Scientist: What is the target, and where does the nanobody sit on it?

Colleague: It is a secretion system C-terminal sorting domain-containing protein from Phaeodactylibacter. The nanobody lies across several strands and their neighbouring loops. Every structure and change in binding here is computed, not measured.

Scientist: The target sequence is: MKTLLLFVTILGLAATANPYASNHLQSEETLGGSITVENVVVLLTTTNDPSENILTIEVYDGAMVVMSFTGCGASVCRNNISLLANGTYSVVVTTDAGSFSGGITK

The starting nanobody is: EVQLVESGGGLVQPGGSLRLSCAASGFTISKYLMSWVRQAPGKGLEWIGRIGIADYLSYNPSLKSLVTISRDNSKNTLYLQMNSLRAEDTATYYCARDYPPDFKLDYWGQGTTVTVSS

Computed backbone of the complex, before any changes:
């Protein structure tokens, strides 16, 4: 961990002009979508724009990926998550127009 | 202990190219969402781009033609290739580990400084 003084000084200046702040850059490239769990074992992902195709779906426990899917190529994807332990996860969906994300509980 | 160490910065002429490296330790880079960010003198942080688990890339649209992100999982290292550099690309460049779903940066390095000047 960096020294507290340097860390605080950098964060203070960056906090007023953080270009990574949230989803501003990504909101203009996608209309978003939904991420839900069906029947305990199916991860359902859907783009709000039916012409926007899902390329990858990544499931994270904290910051670390624990499951991922490729090969959908469509606006609606169903993927088997039966091997995923019960818990709360973050899901990142990457499409041909951008990305969206959300939380799930299994 | 998680560490990220950037290197490869320096002085470069306008129009030049530079490849930055980010050596990671304490975690396996292939299992995480990774970003490059930069901060020009007197300005805020600017997100450059992100690489996902299947090597899918997302870029800041204003920088997309300038940069290419890659990684070498066998060396646990992230790269940023920059081309056709301009004076406005003078900045400190950082690699960072993202924390979804809101893409907060939970760890990032000390940075490496790139100066574009004739």
């Amino acid at each position: 961990m960096k020294t507290l003084l340097l860390f605080v000084t950098i964060l203070g200046l960056a906090a007023t002009a953080n270009p990574y702040a949230s989803n501003h850059l990504q909101s203009e490239e996608t209309l978003g979508g939904s991420i839900t769990v069906e029947n305990v074992v199916v991860l359902l992902t859907t783009t709000n724009d039916p012409s926007e195709n899902i390329l990858t779906i990544e499931v994270y426990d904290g910051a670390m990926v624990v499951m991922s899917f490729t090969g959908c190529g469509a606006s609606v994807c169903r993927n088997n998550i039966s091997l995923l332990a019960n818990g709360t996860y973050s899901v990142v969906v990457t499409t041909d127009a951008g990305s969206f994300s959300g939380g799930i509980t299994k | 202990e998680v560490q990220l160490v950037e290197s490869g910065g320096g002085l470069v002429q306008p129009g030049g190219s530079l490849r930055l490296s980010c050596a990671a330790s304490g975690f396996t880079i292939s299992k995480y969402l990774m970003s490059w960010v930069r901060q020009a003198p007197g300005k805020g942080l600017e997100w450059i781009g992100r690489i996902g688990i299947a090597d899918y890339l997302s870029y800041n649209p204003s920088l997309k033609s300038l940069v290419t992100i890659s990684r070498d999982n066998s060396k646990n290292t992230l790269y940023l290739q920059m081309n056709s550099l301009r004076a406005e690309d003078t900045a400190t460049y950082y690699c960072a580990r993202d924390y979804p779903p809101d893409f907060k940066l939970d760890y990032w390095g000390q940075g490496t400084t790139v100066t574009v000047s004739s």

Numbering is sequential along each chain. The binder's G52, in CDR2, grazes target E58. Is binding impaired by G52R?

Colleague: Yes, it's predicted to be impaired, and no reliable pose emerges. There may be too little room for arginine. The starting design remains the reference, our best so far.

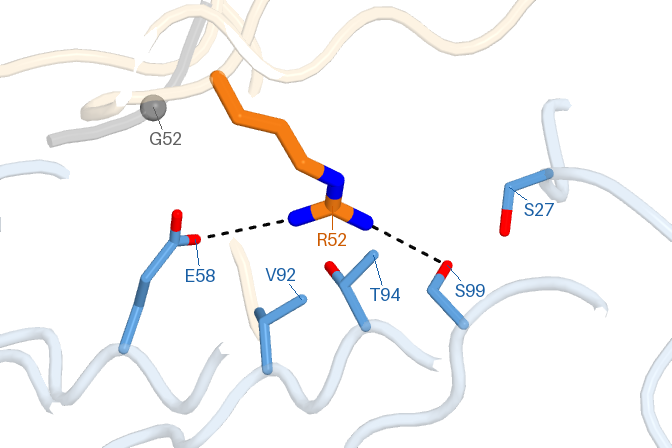
G52R near target E58, V92 and S99, with the old side chain gray, the new one orange and target residues blue. Only one of the repeated predictions is pictured each time, with dashes for its possible hydrogen bonds; the text goes by what most predictions agree on, which may be fewer bonds.

Scientist: In CDR3, L105 rests against target Y20. Is binding lost with L105F?

Colleague: No, predicted binding improves, and this mutant becomes the reference. Phenylalanine only brushes target L6 and Y20, so the benefit may come from a shifted pose: binder L33 gains target V92 as F103 loses it, and P101 reaches target S101.

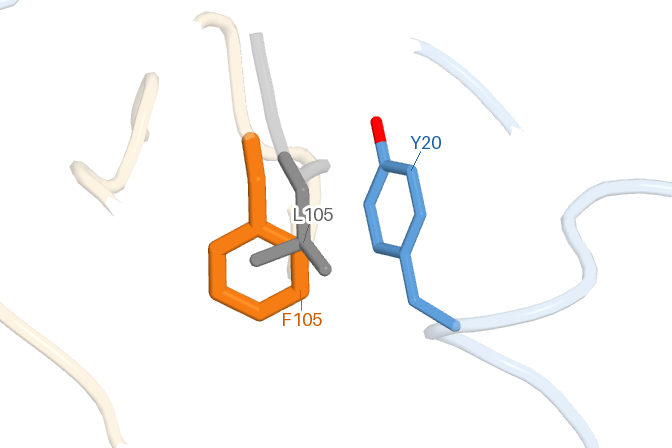
L105F beside target Y20.

Scientist: CDR3's P101 contacts target S90, S101 and G102, with a backbone hydrogen bond to S101. Would P101N tighten or loosen the grip?

Colleague: Loosen it greatly, by prediction, leaving no dependable pose. Proline's rigid ring probably shapes the loop to fit these strands.

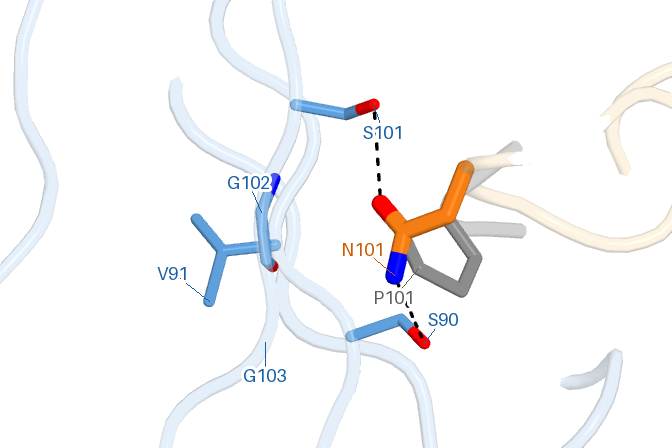
P101N near target S90, S101 and G102.

Scientist: K104, also in CDR3, has no lasting target contact. With K104H, would the binder hold on more firmly?

Colleague: No, it's expected to hold about as firmly as before. The pose moves, but histidine finds no steady partner either, which may explain the indifference. K104 stays.

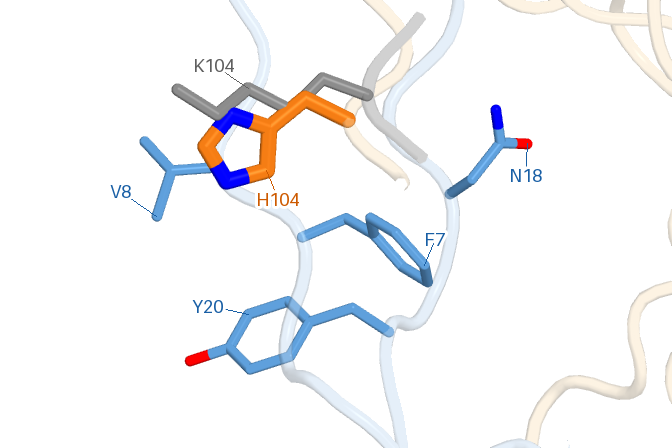
K104H near target F7, V8, N18 and Y20.

Scientist: Its neighbour F103 leans on target Y20 and L25. Is binding impaired by F103V?

Colleague: No, predicted binding is preserved. In a shifted pose, valine meets target Y20, A21 and S22, with a backbone hydrogen bond to S22. These contacts may offset losing the ring, but the reference keeps F103.

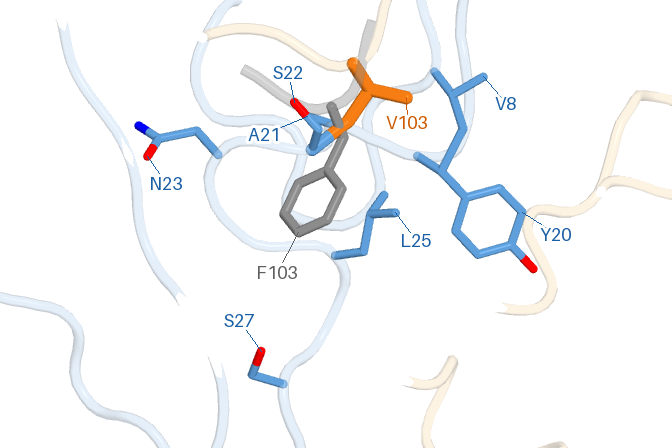
F103V near target Y20, A21, S22 and L25.

Scientist: CDR2's I53 touches target E58 and V65, and CDR3's P100 touches target Y60, S90 and V92. They make backbone hydrogen bonds to E58 and S90, respectively. Is binding lost with I53A/P100G?

Colleague: Yes, computed binding declines sharply, with no trustworthy pose. Both mutations remove nonpolar surface, and glycine may slacken the loop, but their effects can't be separated.

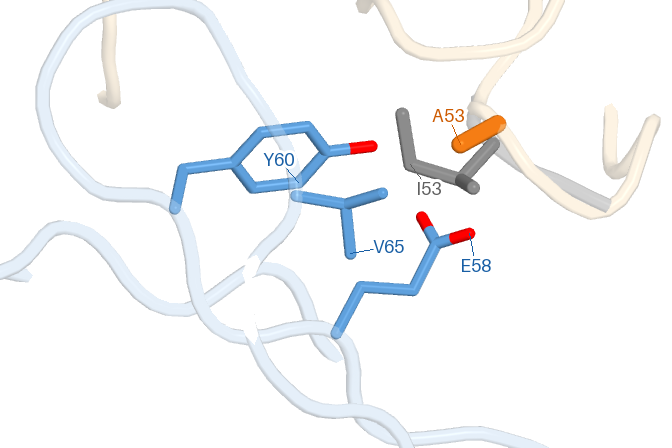
I53A near target E58, Y60 and V65.

Scientist: Next to I53, the binder's A54 only skims target E58. Would I53V/A54L tighten or loosen the grip?

Colleague: Tighten it, the predictions say, and both mutations enter the reference. Valine keeps isoleucine's contacts and adds target Y60. Leucine lies against target T56, S68 and T70 and makes a backbone hydrogen bond to E58. As the pose adjusts, binder S58 hydrogen-bonds to target S99. Broader packing probably helps, though neither mutation can be credited alone.

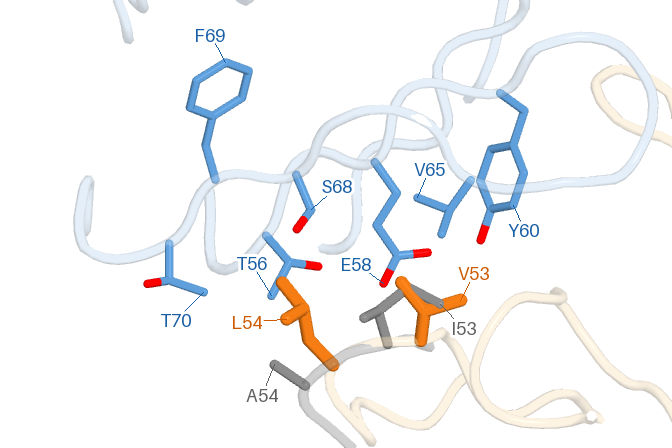
I53V/A54L among target T56, E58, Y60, V65, S68 and T70.

Scientist: CDR2's L57 hardly reaches target T94. With L57A, would the binder hold on more firmly?

Colleague: Yes, much more firmly by prediction, making this the reference. Alanine still just grazes T94, but the binder resettles: framework L45 gains target I10 and S58 gains target G98, while L54 leaves target T70. Removing bulk may let the surrounding surface seat better.

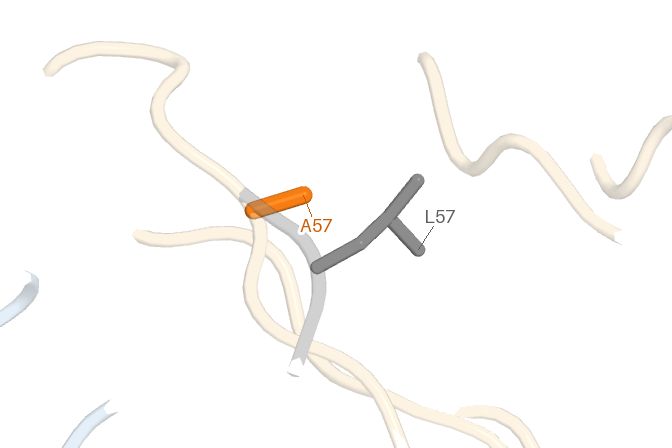
L57A, with no target residue close enough to draw.

Scientist: The binder's P100 still sits against target Y60, S90 and V92. Is binding impaired by P100H?

Colleague: Yes, predicted binding is severely impaired. Histidine keeps the backbone hydrogen bond to S90 and contact with V92, but loses the packing against Y60 and S90. Binder L33 also loses V92. Proline's compact ring seems to fit here better than a larger, polar one.

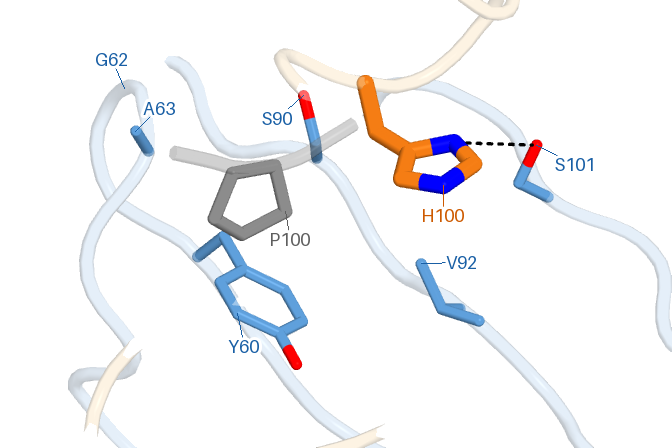
P100H near target Y60, S90 and V92.

Scientist: CDR2's Y56 lies against target L55, T56 and T94. Is binding lost with Y56V?

Colleague: No, modelled binding is preserved. Valine gives up L55 but keeps both threonines, suggesting that the aromatic ring is dispensable. The reference retains tyrosine.

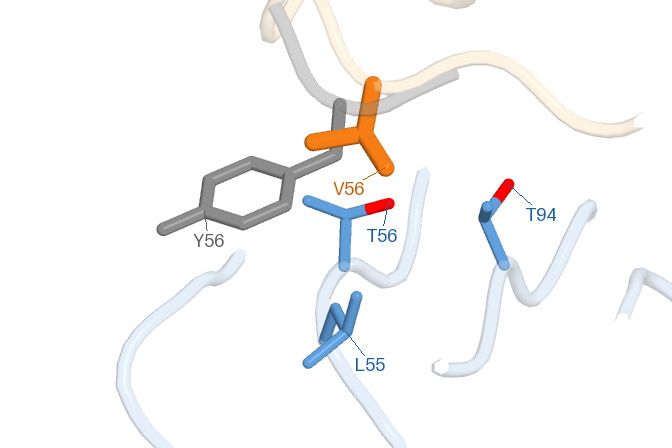
Y56V beside target L55, T56 and T94.

Scientist: Take that tyrosine together with CDR3's Y99, which covers target G62 and A63. Would Y56I/Y99N tighten or loosen the grip?

Colleague: It's predicted to loosen considerably. Isoleucine retains only T94, and asparagine scarcely reaches G62 and A63. In the altered pose, binder L54 regains target T70, but L33 and L45 lose target V92 and I10. Since valine is tolerated at 56, losing Y99's broad ring is a plausible cause, though the pair doesn't establish it.

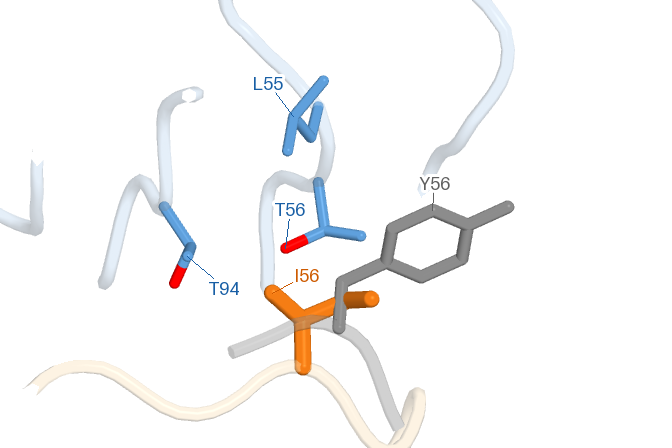
Y56I beside target L55, T56 and T94.

Scientist: CDR3's D102 has no stable partner, whereas Y56 has those three. With Y56G/D102H, would the binder hold on more firmly?

Colleague: No, far less firmly, as modelled. Glycine merely skims target T94, and histidine target S22. The pose changes, bringing binder L54 against target E58 and T70 while L33 and L45 again lose their partners. Position 56 may need some side chain, but replacing the charged D102 could matter too.

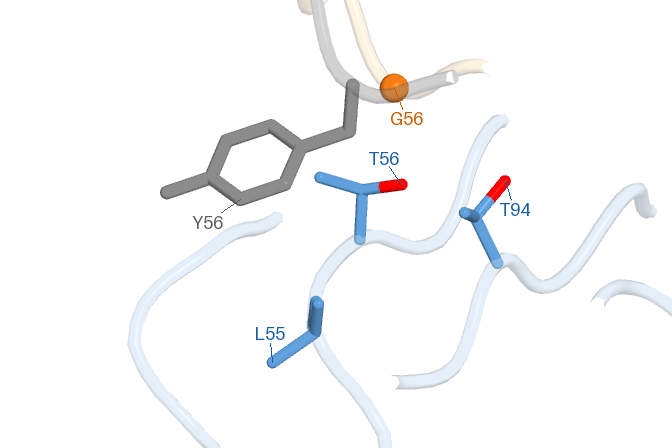
Y56G beside target L55, T56 and T94.

Scientist: R50, in CDR2, hydrogen-bonds to target S99. Is binding impaired by R50S?

Colleague: Yes, the predicted impairment is large. Serine makes no lasting contact and is probably too short to span the gap. The shifted binder adds packing between its K31 and target V65, which doesn't compensate.

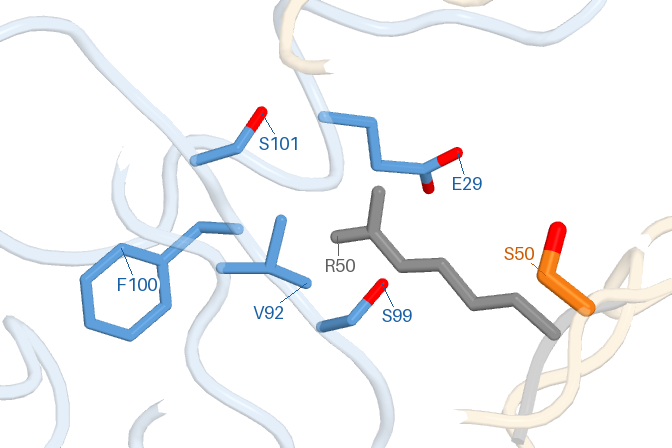
R50S near target E29, V92 and S99.

Scientist: CDR1's Y32 rests on target A63 and M64, while CDR2's S58 touches target G98 and hydrogen-bonds to S99. Is binding lost with Y32S/S58H?

Colleague: Yes, computed binding declines. Serine only brushes target Y60 and A63, while histidine contacts G98 and S99 and hydrogen-bonds to target Y20 instead. The pose moves, with binder K31 and R97 gaining target V65 and A63, and L45 losing target I10. Lost aromatic packing may outweigh the gains, but either mutation could be responsible.

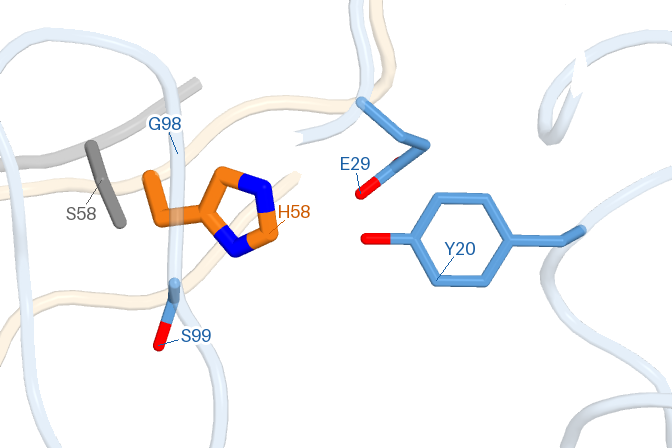
S58H near target Y20, G98 and S99.

Scientist: In the present reference, the binder's F105 has no steady target contact. Would reverting it with F105L tighten or loosen the grip?

Colleague: Loosen it, according to the prediction. Leucine grazes target L5 and V8, while binder L33 and L45 lose target V92 and I10. Phenylalanine is favored in both backgrounds, perhaps because it supports packing elsewhere.

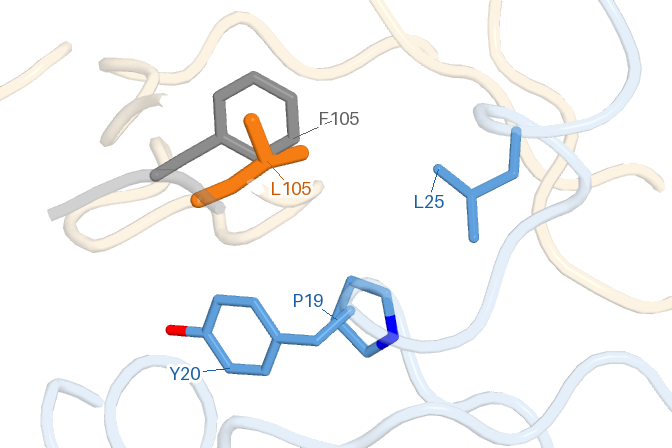
F105L near target P19, Y20 and L25.

Scientist: The binder's A57 makes only glancing contact with target T94. With A57W, would it hold on more firmly?

Colleague: No, it's expected to hold less firmly. The pose shifts, yet tryptophan still hardly touches T94, so direct contacts don't explain the decline. Alanine outperforms both leucine and tryptophan, suggesting that bulk hinders seating.

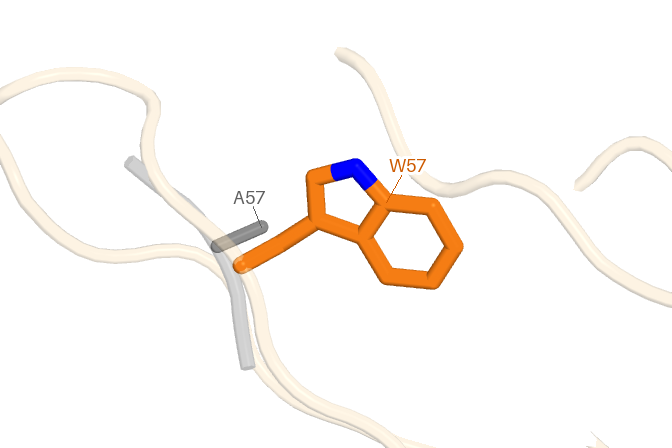
A57W, with no target residue close enough to draw.

Scientist: Which design ranks best overall?

Colleague: The one carrying I53V/A54L/L57A/L105F. It has a confidently modelled interface and is predicted to bind far better than the start. Its sequence is: EVQLVESGGGLVQPGGSLRLSCAASGFTISKYLMSWVRQAPGKGLEWIGRIGVLDYASYNPSLKSLVTISRDNSKNTLYLQMNSLRAEDTATYYCARDYPPDFKFDYWGQGTTVTVSS

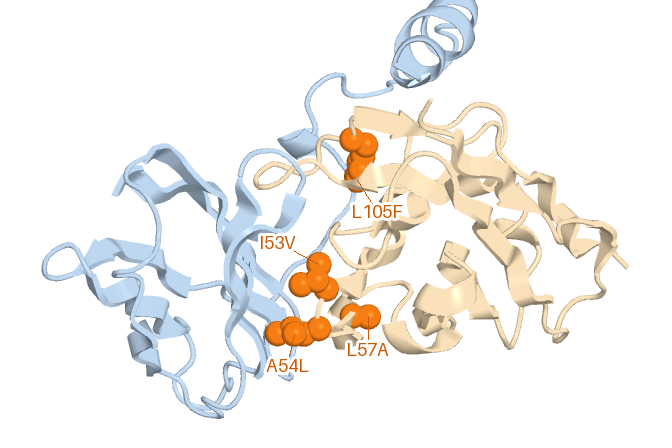
The whole final complex, with the target pale blue, the binder pale orange and side chains that differ from the start as orange spheres.

Scientist: So what does this target want from a binder?

Colleague: The predictions favor compact packing on its strands, secured by hydrogen bonds. In CDR3, that means prolines at 100 and 101, facing target Y60, S90, V92 and S101. In CDR2, it means a long hydrogen-bond donor, R50, reaching target S99, and the nonpolar pair V53 and L54 around target E58. They also favor a small side chain at binder position 57 and phenylalanine at 105, both apparently acting indirectly.

Valine is tolerated at binder positions 56 and 103, and histidine at 104. The binder's aromatic Y32 and Y99 cover the target around A63 and seem worth keeping, though that evidence comes from paired mutations. The changes to avoid are arginine at 52, bulk at 57, shortening R50 and replacing either CDR3 proline.